A glutamate on a helix of the bacterial ribonuclease P protein component stands out at this site, where it meets aromatic, hydroxyl and basic side chains from CDR2 of a nanobody binder. All structures and binding outcomes here come from computation, and none is measured.

Target: MLPREKRLSKSKDIKNILKNGKRVSMNGMSLYVLEGRGRIGFITTRGFKNAVCRNRARRRVRGAFESEKISLDNYDLLFVIRPEVSNLDFSEIQETVRGLISDVKNR

Starting nanobody: QVQLVESGGALVQPGGSLRLSCAASGFTSDIRLERWYRQAPGKEREWVAGMFRKTGRTSYEDSVKGRFTISRDDARNTVYLQMNSLKPEDTAVYYCNVLARTSYWGQGTQVTVSS

Predicted starting complex, target first:
Amino acid sequence: MLPREKRLSKSKDIKNILKNGKRVSMNGMSLYVLEGRGRIGFITTRGFKNAVCRNRARRRVRGAFESEKISLDNYDLLFVIRPEVSNLDFSEIQETVRGLISDVKNR
Amino acid sequence: QVQLVESGGALVQPGGSLRLSCAASGFTSDIRLERWYRQAPGKEREWVAGMFRKTGRTSYEDSVKGRFTISRDDARNTVYLQMNSLKPEDTAVYYCNVLARTSYWGQGTQVTVSS
Repeated sequence: MLPREKRLSKSKDIKNILKNGKRVSMNGMSLYVLEGRGRIGFITTRGFKNAVCRNRARRRVRGAFESEKISLDNYDLLFVIRPEVSNLDFSEIQETVRGLISDVKNR
Repeated sequence: QVQLVESGGALVQPGGSLRLSCAASGFTSDIRLERWYRQAPGKEREWVAGMFRKTGRTSYEDSVKGRFTISRDDARNTVYLQMNSLKPEDTAVYYCNVLARTSYWGQGTQVTVSS
């Protein structure tokens, strides 16, 4: 459960990180990173069958991120989730999340 | 020490094929992901293909799907990228990447698709 101040959810903040953040992508997932205060957000793209599928994908990616226990206190993070993430099992989502974070740290 | 060495980059004509190799050595922790990336001049490095080590499931960036195949030879500890139906827009330096506890990169191999 994230406190409200740790969520990157407001439309203006999401537009800002999409425009100005560094982006890495793989396996149907993109991660945007911008200097910030440790907020994290999860959004989906078009192409999911319905809202249940979109919400499930967000929940699975959030859970995978939390399980990896990654600390990026000086950055805001945004995960952008495409429908092909629904084809991955949970461990594959965990590995994708870890890989995206590793790629961002190399920048 | 961990080492990744790519090879197989060349100049080829459009429609041609090429196989890249990435020989890995020195890993002491579990490998989680094996990946290929590419970077065209003046562009950001982009993910091309990946293979989950545990499940063997492969995945591909949309523009290469159906043309490129990632694979692994365990006996040689080598990852391959088979590239078929090559196009000029595939011209890039191709990088091997392995995620274990941290991420490791090879030096890159140049692929040029031109008549």

Numbering is sequential along each chain, not by an antibody scheme. The glutamate is target E92, and the site extends along helical E95, R98 and D103 and across to M26 and N27. All mutations are in the binder, and each is made on and compared with the incumbent, the best design so far.

T55->A changes a CDR2 threonine that hydrogen-bonds to target E92 and rests against it. We would expect binding to be weaker than the incumbent's. Alanine hardly reaches E92, binder R57 no longer packs there, and binder R32 loses its salt bridge to target E68. The missing hydroxyl is a likely cause.

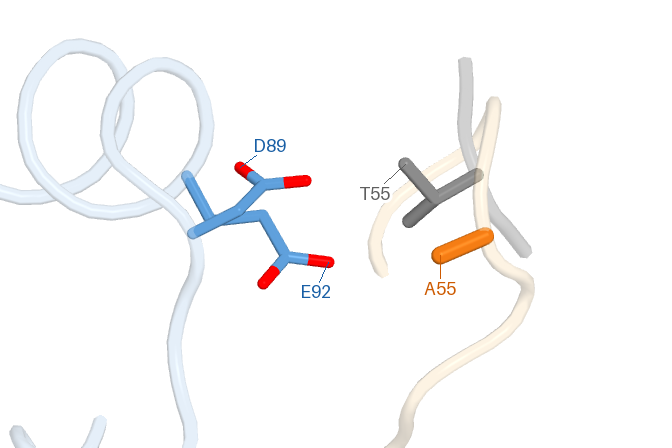
T55->A near target D89 and E92, with the old side chain gray, the new one orange and target residues blue. In every panel, a dashed line is a polar contact in that particular model; the description keeps to bonds found in a majority of the models.

T55->I replaces the same hydrogen-bonding threonine with a branched hydrocarbon. Predicted affinity falls sharply. Isoleucine still lies against target E92 but cannot hydrogen-bond, and binder R32 again loses its bridge, although binder E44 gains one to target K22. Nonpolar bulk beside a carboxylate seems a poor substitute for a hydroxyl.

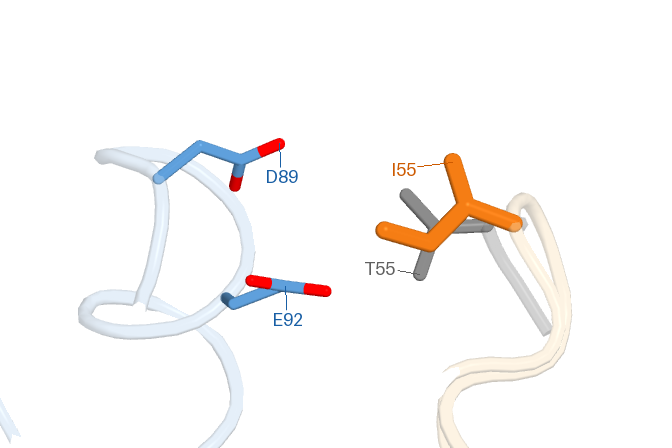
T55->I with target D89 and E92.

L33->F enlarges a CDR1 leucine that leans on target E95. With this mutation, the binder is predicted to bind about as strongly as before. The ring contacts target M26 instead, so one packing contact may offset the other. The incumbent keeps its leucine.

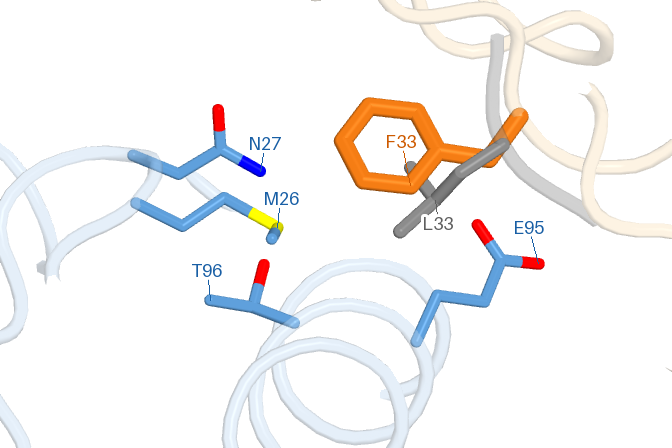
L33->F among target M26, N27, E95 and T96.

E34->L removes a charge from a CDR1 position that has no persistent contact with the target. The computed affinity improves, and this mutant becomes the incumbent. Leucine makes no lasting contact either, so the contacts do not explain the gain.

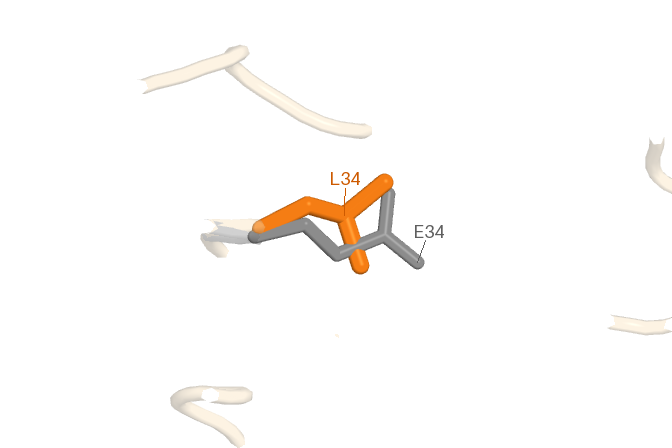
E34->L, with no target residue close enough to be drawn.

F52->R puts a charge in place of the CDR2 phenylalanine that sits among target N27, L88, E92 and E95. This mutant is predicted to bind far worse. It cannot be placed reliably on the target, which suggests that a flexible cation cannot stand in for the ring, even with glutamates nearby.

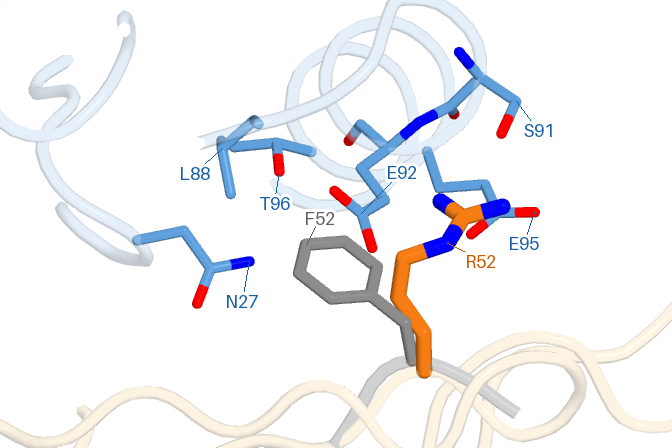
F52->R laid onto the earlier design's pose, with target N27, L88, E92 and E95.

F52->L offers those same target residues a smaller, aliphatic side chain. It yields a binder expected to grip much less firmly than the incumbent. The pose shifts, and leucine touches target M26, E92 and E95 but not N27 or L88. New contacts, including a salt bridge from binder R32 to target E95, accompany lost packing by binder L33 and R35. Hydrophobicity alone appears insufficient without the ring's size and flat shape.

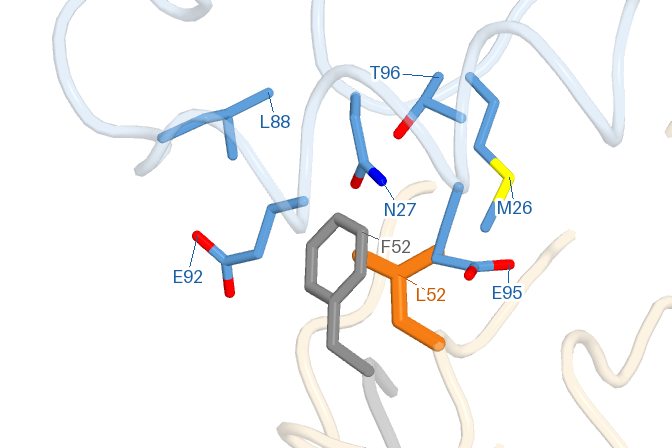
F52->L with target M26, N27, L88, E92 and E95.

L33->I moves the branch point of the side chain resting on target E95. We would expect weaker binding than the incumbent's. The E95 contact survives and binder K65 pairs with target E84, but packing is lost between binder T55 and target E92 and between binder L99 and target R98. Branching next to the backbone may disturb how the loops settle.

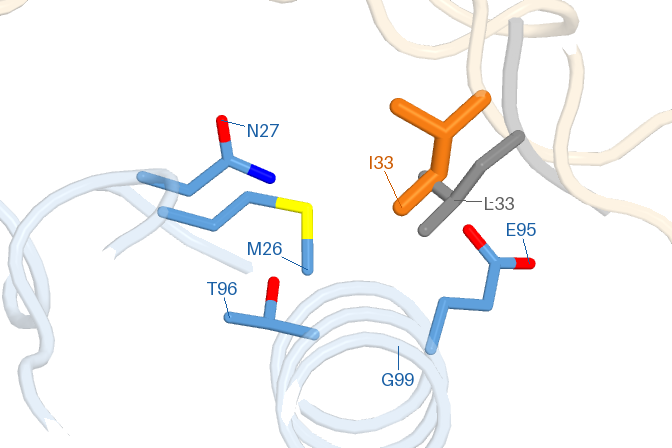
L33->I with target M26, E95, T96 and G99.

F52->N substitutes a small amide for the ring lying between target N27, L88, E92 and E95. Modelled affinity falls steeply. No dependable bound arrangement emerges, plausibly because asparagine lacks the broad surface that spans the target's loops and helix.

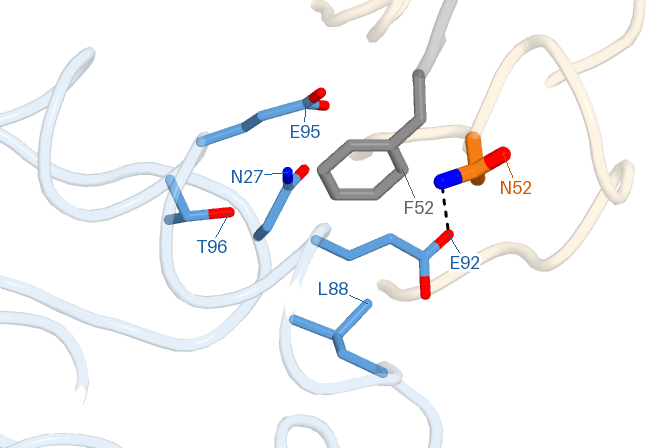
F52->N with target N27, L88, E92 and E95.

S103->R lengthens a CDR3 serine that only grazes target S102 and N106. So mutated, the binder is expected to bind less strongly. Yet arginine packs against target S102, hydrogen-bonds to it, including to its backbone, and forms a salt bridge with target D103. These contacts do not explain the loss, though ordering and desolvating a long charged side chain may cost more than they return.

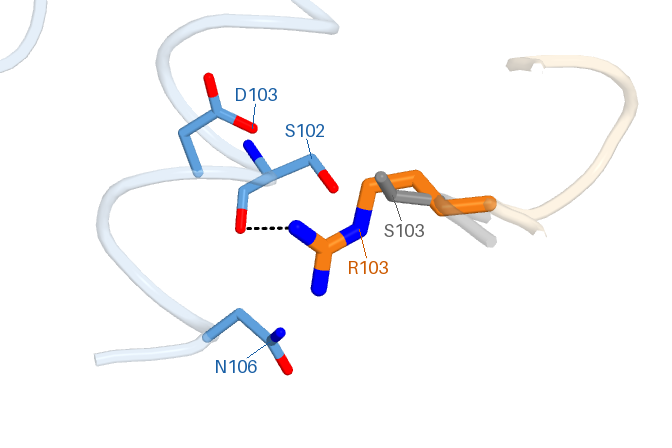
Binder S103->R with target S102, D103 and N106.

R57->A truncates the CDR2 arginine that lies along target E92 and forms a salt bridge with it. Predicted affinity declines greatly. Alanine scarcely meets E92, and binder T55 stops packing there too. The arginine probably both complements the charge and helps seat its neighbour.

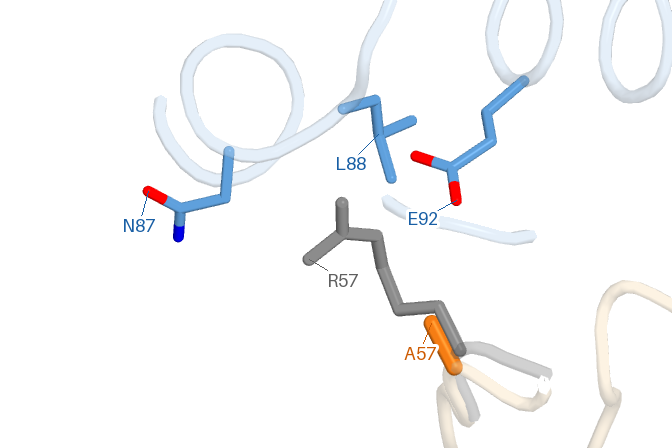
R57->A with target N87, L88 and E92.

R32->M neutralizes a CDR1 arginine that contacts target E95 and R98, with its charge close to that of R98. This mutant is predicted to bind better and becomes the incumbent. Methionine keeps both packing contacts, while binder K65 gains a salt bridge to target E84. The likely benefit is relief of repulsion by a side chain still long enough to reach the helix.

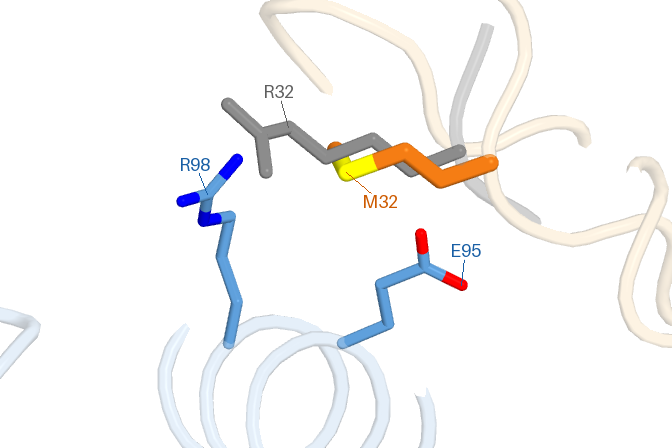
R32->M with target E95 and R98.

R35->L replaces a CDR1 arginine that rests on target M26 and pairs with target D103. It yields a binder modelled to grip more firmly, and the mutation is carried forward. Leucine retains the M26 contact, and binder framework R45 takes up a salt bridge to D103. A nonpolar partner presumably suits the methionine, while the aspartate still finds a countercharge.

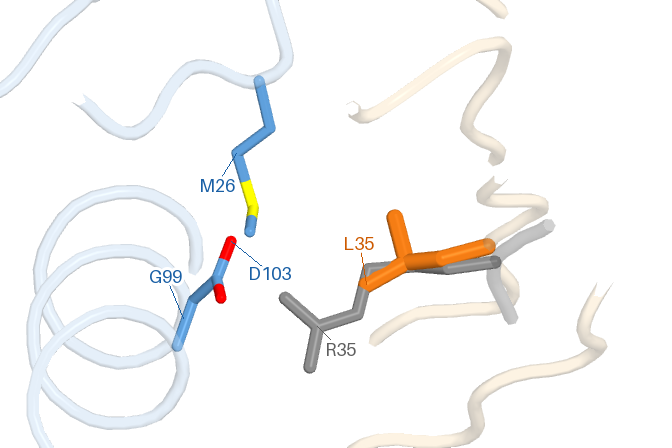
R35->L with target M26, G99 and D103.

G50->R adds a long, charged side chain to a CDR2 glycine that just brushes target N27. We would expect binding to be far weaker than the incumbent's. The mutant has no reliable placement, perhaps because there is too little room for arginine here.

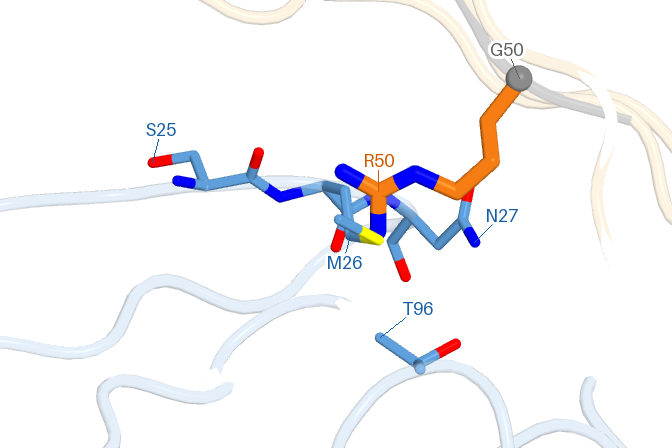
G50->R laid onto the earlier design's pose, with target S25, M26, N27 and T96.

S59->L alters a CDR2 serine that touches and hydrogen-bonds to target N27. Predicted affinity stays about level, and the incumbent is retained. Leucine lies against target N27 and E84, while binder Y37 loses its packing against target D103. The added surface may roughly repay the lost hydrogen bond.

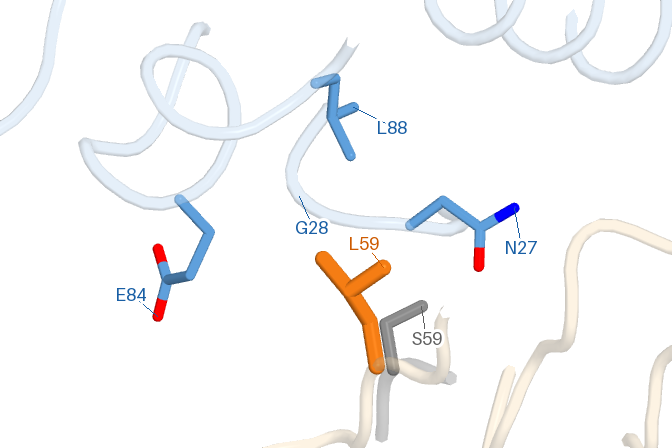
S59->L with target N27, G28, E84 and L88.

F52->S shrinks the phenylalanine, which in this incumbent contacts target N27, L88 and E92. With serine there, the binder is predicted to bind much less strongly. Its position on the target becomes uncertain, consistent with a need for the ring that arginine, leucine and asparagine also lack.

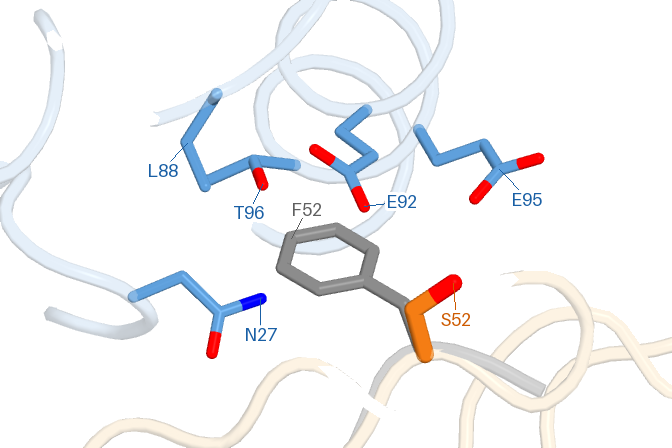
F52->S laid onto the earlier design's pose, with target N27, L88, E92 and E95.

G50->W places a large aromatic group where glycine lightly meets target N27. Computed affinity declines severely. As with arginine, no trustworthy pose results, so bulk rather than charge seems to be the shared problem.

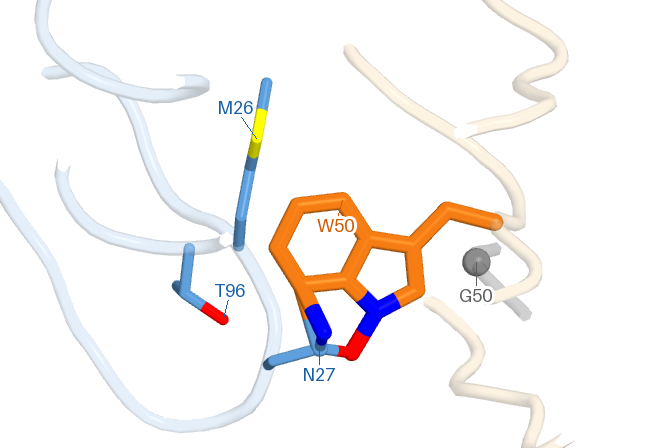
G50->W with target M26, N27 and T96.

The best design overall carries R32->M, E34->L and R35->L. It is predicted to bind far better than the starting nanobody, and its interface is modelled with confidence.

Final nanobody: QVQLVESGGALVQPGGSLRLSCAASGFTSDIMLLLWYRQAPGKEREWVAGMFRKTGRTSYEDSVKGRFTISRDDARNTVYLQMNSLKPEDTAVYYCNVLARTSYWGQGTQVTVSS

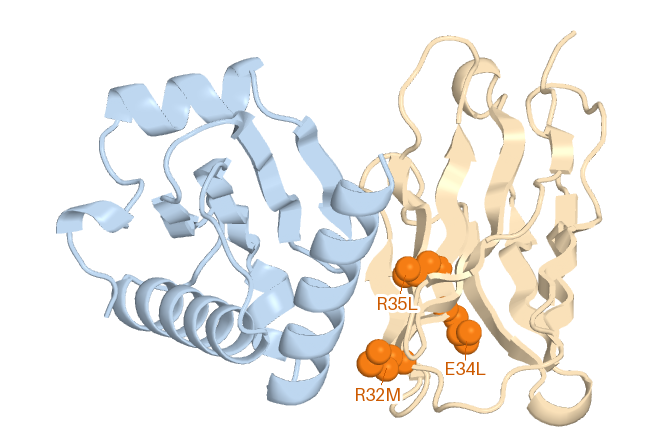
The final complex, with the target pale blue, the binder pale orange and side chains that differ from the start as orange spheres.

The predictions favor a binder whose CDR2 surrounds target E92, with an aromatic ring at position 52, a hydrogen-bonding hydroxyl at 55 and a salt-bridging arginine at 57, and with glycine kept at 50. In CDR1 they favor uncharged, nonpolar side chains: methionine at 32 against target E95 and R98, leucine at 35 against target M26, and leucine at 34 despite its lack of steady contact. Binder position 33 accepts leucine or phenylalanine, and 59 accepts serine or leucine.

The framework also contributes in the final model, although no mutant tests it. Binder W47 covers target S25 through N27, binder Y37 and R45 engage target D103, and binder E44, D62 and K65 pair with target R107, R82 and E84, respectively. The predictions argue against replacing binder F52, stripping target E92 of its polar partners, or placing a positive charge beside target R98. They also disfavor bulk at binder position 50, isoleucine at 33 and arginine at 103, where extra contacts come with weaker predicted binding.